# Nanobody mutations against a threonylcarbamoyl-AMP synthase

The chosen site on threonylcarbamoyl-AMP synthase from Thiotrichales mixes hydrophobic strand residues with loops rich in arginine and acidic side chains. A binder has to cover the nonpolar surface without stranding the charges beside it. No binding was measured here: every structure was computed, and every outcome was inferred from those models.

Target sequence (possibly a single domain): MTRWRLACALKHLNSGGVIAYPTEAVYGLGCDPEDDEALERIYALKSRGSEQGVILIAATMRQLDPVLGSVSADTLAQIEATWPGPVTWIVPVAADVFPGAQALDQTLAVRASAHPVAAELCRRFGRPLVSTSANRRGRTPARTAREVSLMLGPSSVDYVLNAPTGGNAGPSEIRDARTGEVLRDVSGHPRGTPDDSTRGVL

Starting nanobody, 116 residues: QVQLQESGGGLVQAGGSLRLSCAASGNISNIHPMGWYRQAPGKEREFVAGIGSGGAVYADSVKGRFTISRDNAKNTVYLQMNSLKPEDTAVYYCAALDIETFDVYWGQGTQVTVSS

The predicted pose of the binder on its target:
């Protein structure tokens, strides 16, 4: 990964653009979570409305302070123990906290990513990024920059940050910040492990 | 592959009440927040109420008149609509979020007509 590729991605993000970038398992579509027009472009690409919600990824827990302000100290400790890492937390928020990214129950799905490219983007952007899988509805998400272009069309995004994904087989674990409940278990590792797990994968 | 089945719509006089139901079926293990939107003729679809990890959330236009609730055992969401006004006339759509894919599923809609 070259520094000029990161600089190009950041230029587009700061100009209200939509980018594709690698994450732990697949490519994600991203934009400034406070840019309503960019969010509408992402939702249109995925054939869904703005009330559907997206994941916000960050480099650090501090970047998510606006989201975590009402979370109890005990829950904050649980969140901190999982981050940076492959755990997404569903957090109830006030209506004015990243309103374009909220789900229909006024929550945000948030993660501090351990993926080196995704984390560096968030660090240099200085704020969380929108993240949703790079696919059309019902299609397998893209795992390479070429697959992004083939699946979504050549002018669908403003920039594709060409770098490897993290190689994870499946999506992150999802937990409810209000209850601590695991809503989605961590998908399994590649089938070479001695673990006799029956957990579901993608 | 989630199916949402709405029921309970109809014609009612102003000041009356209706209760809408939305039952979710199929691969529902990942369905978490559910809610209601509505669309009046010539207008855009608008949020009405949602329920999930954040509790119950309402649009300003329906607060105090509508109540959303959820029966997790039946995977069914209800919208109790009281003190109905002609302005509430719309097709009401159930919505559900799949927390694994972040896809939203929609019901077919049920007509609510409030006569003056």
């Amino acid at each position: 990964m070259t520094r000029w590729r990161l600089a190009c991605a950041l230029k587009h993000l700061n100009s209200g653009g939509v980018i594709a970038y690698p994450t732990e398992a697949v490519y994600g579509l991203g934009c400034d979570p406070e840019d309503d027009e960019a969010l509408e472009r992402i939702y249109a690409l995925k054939s869904r409305g703005s009330e559907q919600g997206v994941i916000l990824i960050a480099a650090t827990m501090r970047q998510l302070d606006p989201v975590l302000g009402s979370v109890s100290a005990d829950t904050l400790a649980q969140i901190e123990a999982t981050w940076p890492g492959p755990v997404t937390w569903i957090v109830p928020v006030a209506a004015d906290v990243f309103p374009g990214a909220q789900a229909l129950d006024q929550t945000l799905a948030v993660r501090a990513s351990a993926h080196p490219v995704a984390a560096e983007l968030c660090r240099r952007f200085g704020r969380p990024l929108v993240s949703t899988s790079a696919n059309r509805r019902g299609r397998t998400p893209a795992r390479t920059a070429r697959e992004v272009s083939l699946m979504l069309g050549p002018s669908s995004v403003d920039y594709v940050l060409n770098a490897p994904t993290g190689g994870n087989a499946g999506p992150s674990e999802i937990r409810d910040a209000r209850t601590g409940e695991v809503l989605r278990d961590v998908s399994g590792h590649p089938r070479g492990t001695p673990d006799d797990s029956t957990r579901g994968v993608l | 592959q989630v199916q949402l089945q709405e029921s309970g719509g109809g014609l009612v006089q102003a000041g009356g009440s209706l209760r809408l139901s939305c039952a979710a079926s199929g691969n529902i293990s990942n369905i978490h927040p559910m809610g209601w939107y509505r669309q009046a003729p010539g207008k855009e679809r608008e949020f009405v109420a949602g329920i999930g990890s954040g509790g119950a959330v309402y649009a300003d236009s329906v607060k105090g008149r509508f109540t959303i609730s959820r029966d997790n055992a039946k995977n069914t969401v209800y919208l109790q609509m009281n003190s109905l006004k002609p302005e509430d006339t719309a097709v009401y759509y159930c919505a559900a979020l799949d927390i694994e894919t972040f896809d939203v599923y929609w019901g077919q809609g049920t007509q609510v007509t409030v006569s003056s």

Residues are numbered sequentially along each chain, not by an antibody scheme. All mutations were in the nanobody. Each candidate was built on and compared with the parent sequence, meaning the best design up to that point.

## CDR1 and CDR2 around target Asp105

The first candidate carried His32→Trp/Ser53→Asp/Gly54→Tyr. In CDR1, His32 had rested against target Leu183. In CDR2, Ser53 had hydrogen-bonded to target Asp176 and made backbone hydrogen bonds with target Asp105 and Arg178, while Gly54 had also made one with that Asp105. Predicted binding was far weaker, and no reliable complex emerged. Added bulk or added charge could have been responsible.

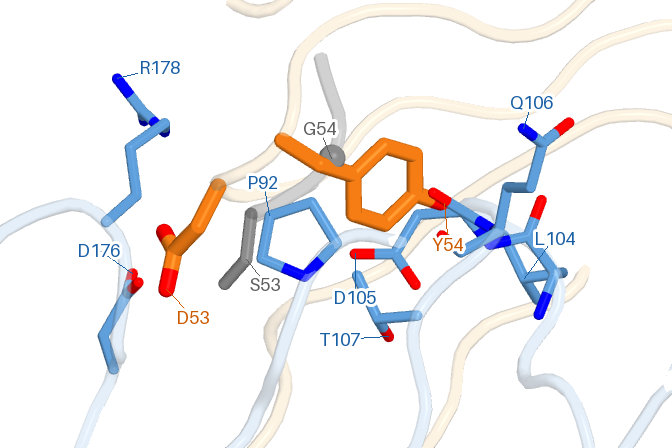
Ser53→Asp/Gly54→Tyr laid onto the parent's pose near target Asp105, Asp176 and Arg178, with old side chains gray, new ones orange and target residues blue. Only one of the repeated predictions is pictured each time, with dashes for its possible hydrogen bonds; a bond that most other predictions lack is treated as absent in the text.

Ser53→Asp was then tested alone, replacing the hydroxyl that faced target Asp176. This too gave much weaker predicted binding and an uncertain pose. A carboxylate near target Asp105 and Asp176 was probably repelled, despite the neighbouring arginine.

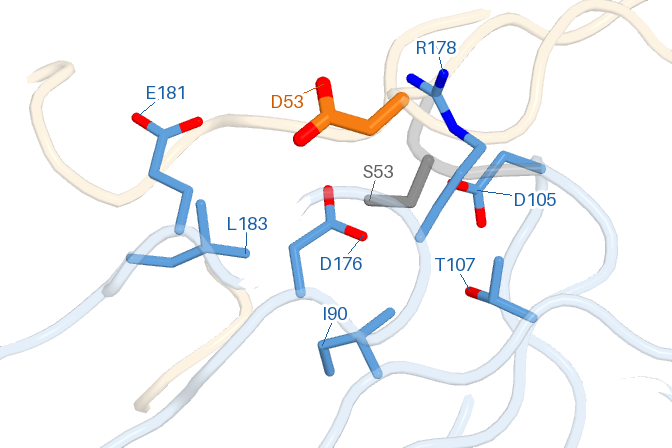
Ser53→Asp laid onto the parent's pose among target Asp105, Asp176 and Arg178.

Pro33→Ala changed a CDR1 residue that lay against target Leu104 and Asp105. Predicted binding was stronger, and this candidate became the parent sequence. Alanine kept the same partners; elsewhere, binder Ile99 reached target Ile90 and binder Ser53 lost its bond to target Asp176. Removing the proline ring may have let the loops settle differently, but the contacts offered no clear explanation.

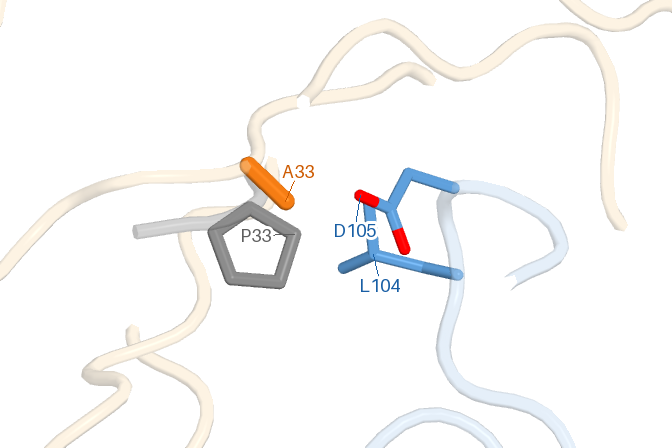
Pro33→Ala beside target Leu104 and Asp105.

## The target's strands and the adjoining CDR2 contacts

In Gly35→Val/Phe102→Gly, the CDR1 glycine had only grazed target Leu104, whereas the CDR3 phenylalanine had covered target Ile55, Ala109 and Ile174. The candidate's predicted binding was far weaker, with no dependable pose. Uncovering that hydrophobic patch was a plausible cause, though the valine may also have contributed.

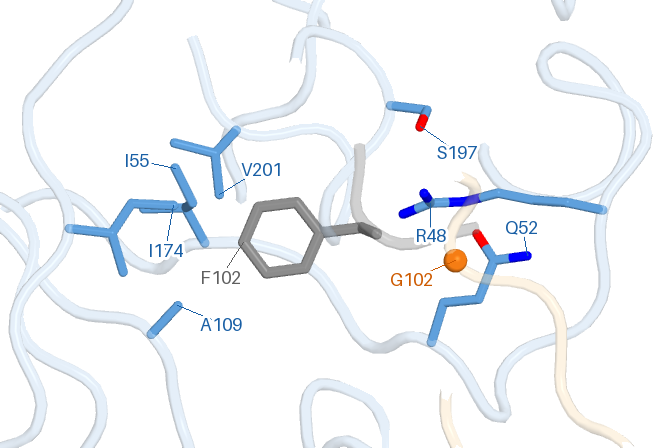
Phe102→Gly near target Ile55, Ala109 and Ile174.

Ser53→Thr/Ile99→Ala altered the serine that made backbone bonds with target Asp105 and Arg178, and a CDR3 isoleucine lying on target Ile90, Ile174 and Leu183. Predicted binding weakened sharply. Threonine touched target Ile90, Pro92 and Thr107 and bonded to Asp105 and Asp176, but lost the bond to Arg178. Alanine retained only target Leu183, and binder Ala33, Tyr37 and Val57 also shed contacts. Lost hydrophobic cover and a displaced CDR2 were both possible reasons.

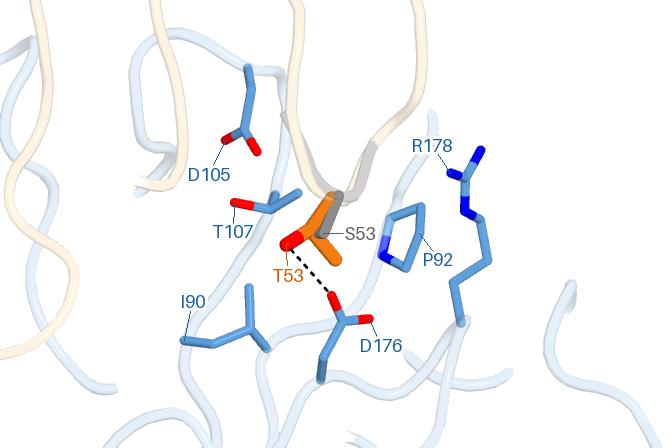
Ser53→Thr surrounded by target Ile90, Pro92, Asp105, Thr107, Asp176 and Arg178.

Gly52→Ser added a side chain where CDR2 had just brushed target Asp105. The result was much weaker predicted binding. The new serine hydrogen-bonded to that aspartate, while binder Ser53 exchanged its backbone bonds with target Asp105 and Arg178 for a bond to Asp176. Even a small side chain here appeared to shift the loop, at a cost the new bonds did not repay.

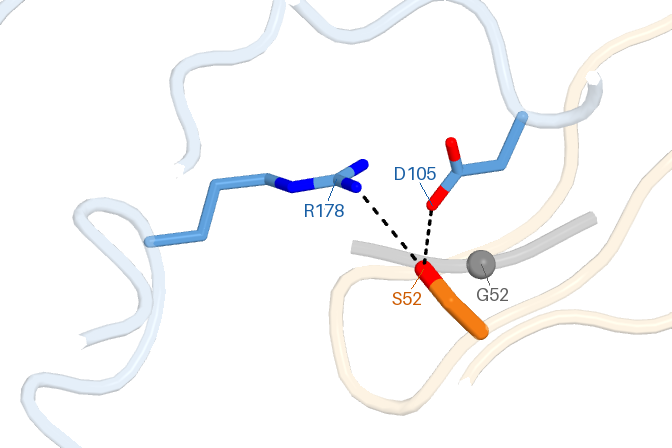
Gly52→Ser near target Asp105 and Arg178.

## CDR3 and the charged loops

Asp103→Pro removed a CDR3 salt bridge to target Arg48. Predicted binding was far weaker, and the nanobody could not be placed reliably. Proline both eliminates the charge and restricts the backbone, so either effect may have mattered.

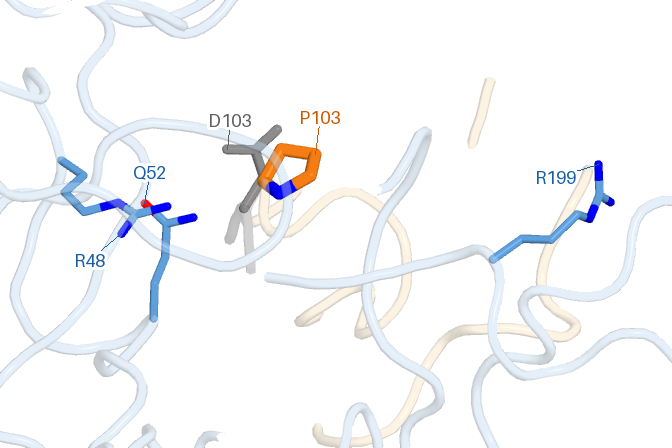
Asp103→Pro near target Arg48, Gln52 and Arg199.

The next candidate, Gly35→Lys/Val104→Phe, enlarged the glycine at the edge of target Leu104 and a CDR3 valine that touched target Glu51 and Gln52. It showed greatly weakened predicted binding and no settled pose. As in the earlier candidate that replaced Gly35, crowding was conceivable, but a second mutation obscured the cause.

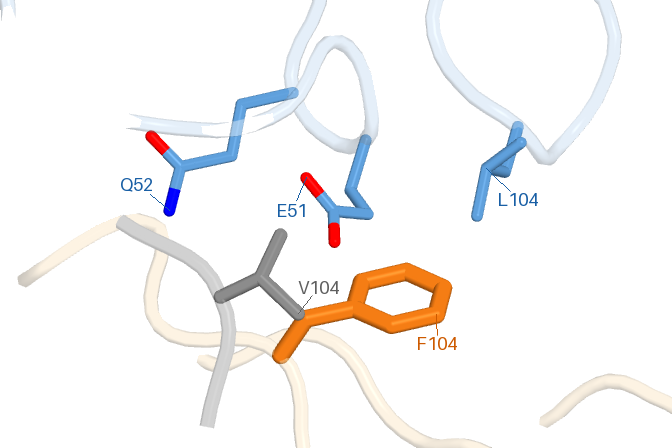
Val104→Phe near target Glu51, Gln52 and Leu104.

Ser53→Arg/Leu97→Met/Ile99→Leu changed both CDR2 and CDR3. Ser53 had made its backbone bonds with target Asp105 and Arg178, Leu97 had lightly touched target Gln52, Ala103 and Leu104, and Ile99 had covered target Ile90, Ile174 and Leu183. Predicted binding was much weaker, again without a trustworthy complex. Arginine may have been too large for the serine's place, although the CDR3 mutations could not be excluded.

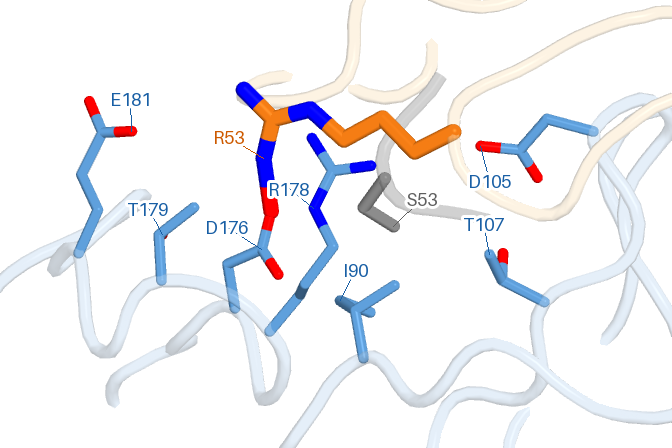
Ser53→Arg near target Asp105, Asp176, Arg178 and Glu181.

Ser53→Asp/Glu100→Val/Val104→Ile altered the same serine, a CDR3 glutamate that leaned on target Arg184 and made a backbone bond with it, and the valine beside target Glu51 and Gln52. Far weaker binding was predicted, and the pose was unresolved. Ser53→Asp had done as much alone in the starting design, so little could be concluded about the other mutations.

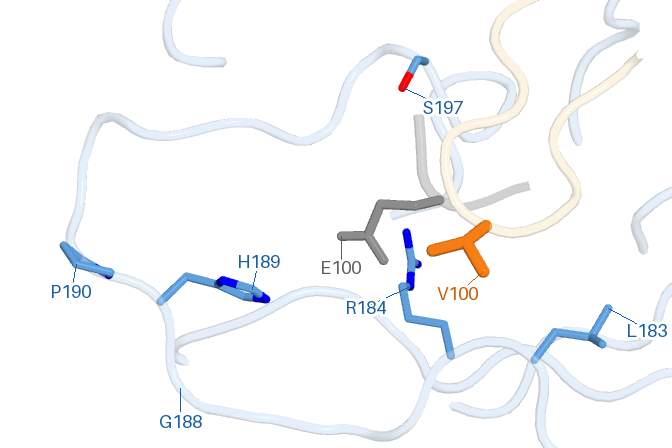
Glu100→Val near target Leu183, Arg184 and His189.

## CDR2 beside target Arg178

In Asn30→Lys/Gly55→Ile/Val57→Ala, the CDR1 asparagine had made no persistent contact. In CDR2, Gly55 had skimmed target Arg178 and Val57 had touched target Asp105 and Gln106. Predicted binding strengthened, and all three mutations entered the parent sequence. The new isoleucine lay against target Arg178, the alanine kept only Gln106, and the lysine just reached Leu183. Binder Ser53 regained its bond to target Asp176 and gave up the one to Asp105. An arginine's aliphatic stem can accept hydrophobic packing, which made the isoleucine a plausible contributor, though it was not tested alone.

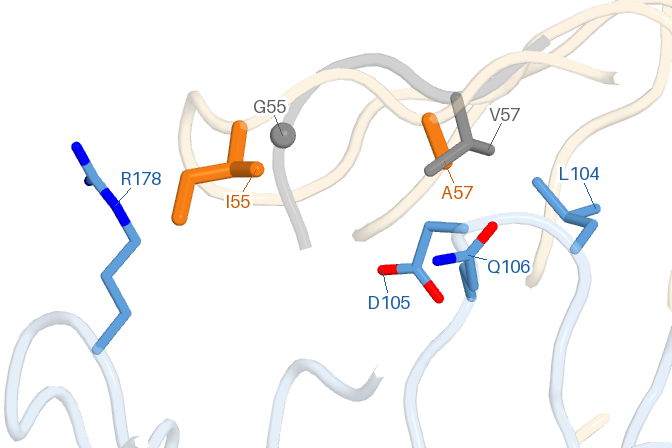
Gly55→Ile/Val57→Ala near target Asp105, Gln106 and Arg178.

Ser53→Asn replaced the serine, now bonded to target Asp176 and Arg178, with a neutral amide. Predicted binding was weaker. Asparagine preserved both bonds and pressed against that aspartate, while binder Thr101 gained contact with target Ser197. The contacts did not account for the decline, but every replacement tried at position 53 was larger than serine, suggesting limited room.

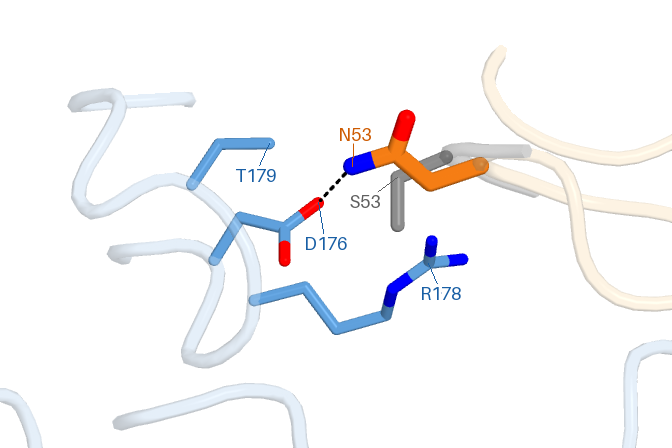
Ser53→Asn beside target Asp176, Arg178 and Thr179.

Gly52→Lys put a positive charge where glycine had made only glancing contact with target Asp105. Predicted binding became much weaker, and no credible pose was found. Together with the serine result, this suggested that the position needed glycine's small size or backbone freedom more than a partner for the aspartate.

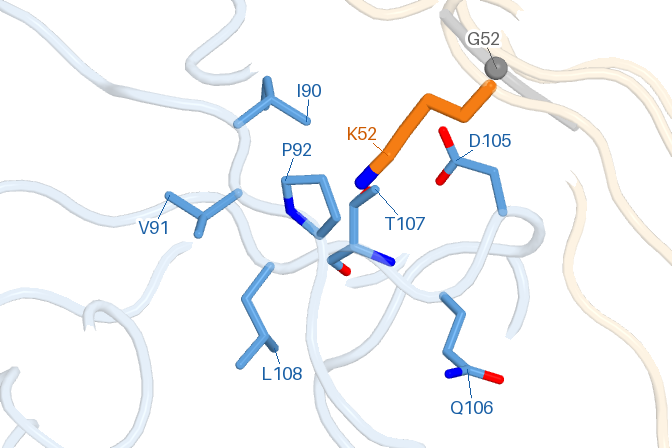
Gly52→Lys laid onto the parent's pose near target Ile90, Pro92, Asp105 and Thr107.

## CDR3 between target Gln52 and Arg184

Leu97→Gly/Glu100→Trp changed a leucine then resting on target Leu104 and the glutamate alongside target Arg184. With stronger predicted binding, this candidate became the parent sequence. Tryptophan kept the backbone bond and spread across target Pro171, Arg184, Val186 and Thr198, while glycine only brushed target Gln52 and Leu104. Binder Phe102 gained contact with target Gln52. In the framework, Arg45 formed a salt bridge with target Glu51 and Phe47 met target Leu104. The indole probably buried more surface, and removing the leucine may have let the framework approach; their shares were not separated.

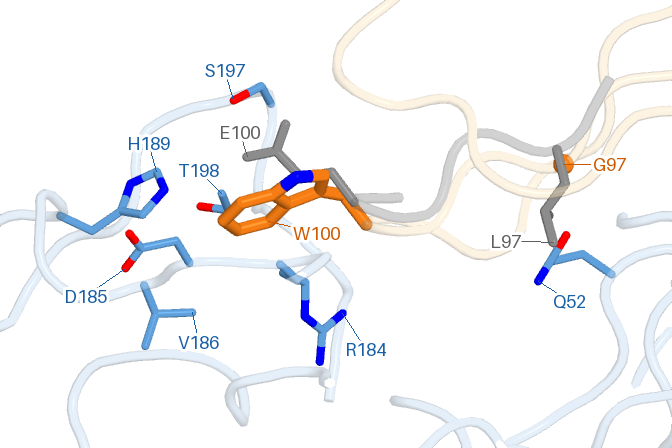
Leu97→Gly/Glu100→Trp near target Gln52, Arg184, Val186 and Thr198.

Ile55→Val/Phe102→Tyr shortened the CDR2 residue on target Pro92 and Arg178. It also added a hydroxyl to the ring on target Gln52, Val54, Ile55, Ala109 and Ile174, at a position with a backbone bond to target Arg48. Predicted binding was essentially unchanged, and the parent sequence was retained. Valine kept only target Arg178. Tyrosine preserved the backbone bond and traded target Ala109 and Ile174 for packing against Arg48 and Gly53, so gains and losses may have cancelled.

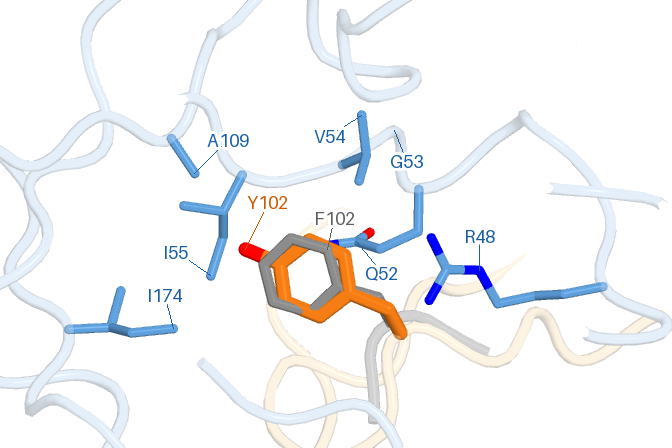
Phe102→Tyr among target Arg48, Gln52, Gly53, Val54, Ile55, Ala109 and Ile174.

Met34→Leu/Trp100→Arg replaced a CDR1 methionine that scarcely reached target Leu104 and the tryptophan covering target Pro171, Arg184, Val186 and Thr198. Predicted binding was far weaker, with no well-defined pose. Losing the ring and placing a positive charge near target Arg184 could explain this, but the leucine might also have disturbed the nanobody's core.

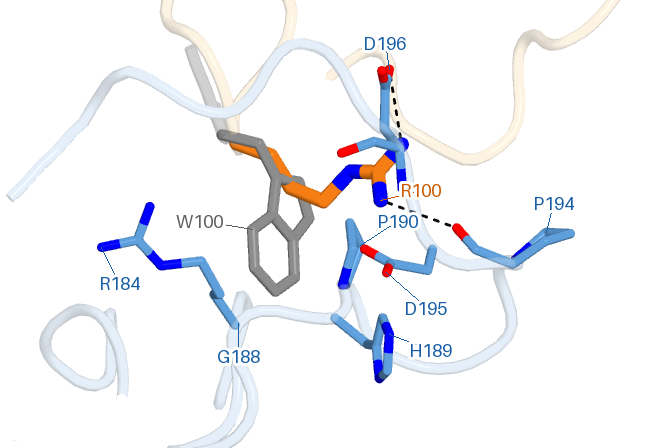
Trp100→Arg near target Arg184, His189 and Pro190.

## The interface as a whole

The best design carried Asn30→Lys/Pro33→Ala/Gly55→Ile/Val57→Ala/Leu97→Gly/Glu100→Trp. Its predicted binding was far stronger than that of the starting nanobody, and its interface was modelled with confidence.

Final sequence: QVQLQESGGGLVQAGGSLRLSCAASGNISKIHAMGWYRQAPGKEREFVAGIGSGIAAYADSVKGRFTISRDNAKNTVYLQMNSLKPEDTAVYYCAAGDIWTFDVYWGQGTQVTVSS

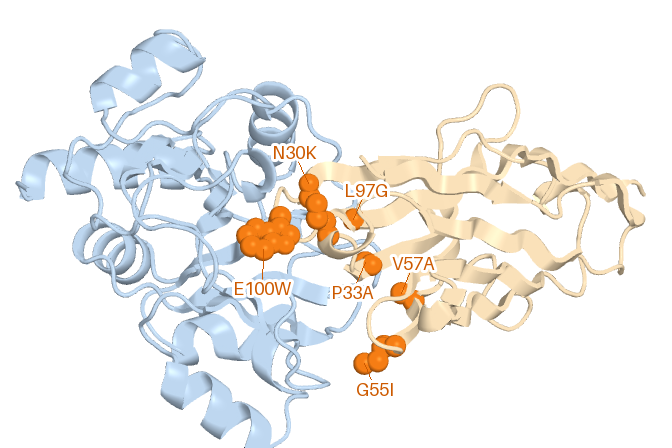
The final complex, with the target pale blue, the binder pale orange and side chains that differ from the start shown as orange spheres.

The predictions favored a hydrophobic CDR3: Ile99 on target Ile174 and Leu183, Trp100 across target Pro171, Arg184, Val186 and Thr198, and an aromatic residue at position 102 over target Val54 and Ile55. Charged partners lay around this core, with binder Asp103 near target arginines (Arg137 in the final model) and framework Arg45 paired with target Glu51.

In CDR2, the predictions favored glycine at position 52, a small serine at 53 bonding to target Asp176 and Arg178, and a branched aliphatic residue at 55 against that arginine. Around target Leu104, they favored Ala33 and, alongside Trp100, Gly97.

The clearest things to avoid were a side chain at binder position 52, a larger or acidic residue at 53, and proline at 103. Enlarging Gly35, trimming Ile99 or Phe102, and placing arginine at 100 also accompanied much weaker predicted binding, though only in combination with other mutations.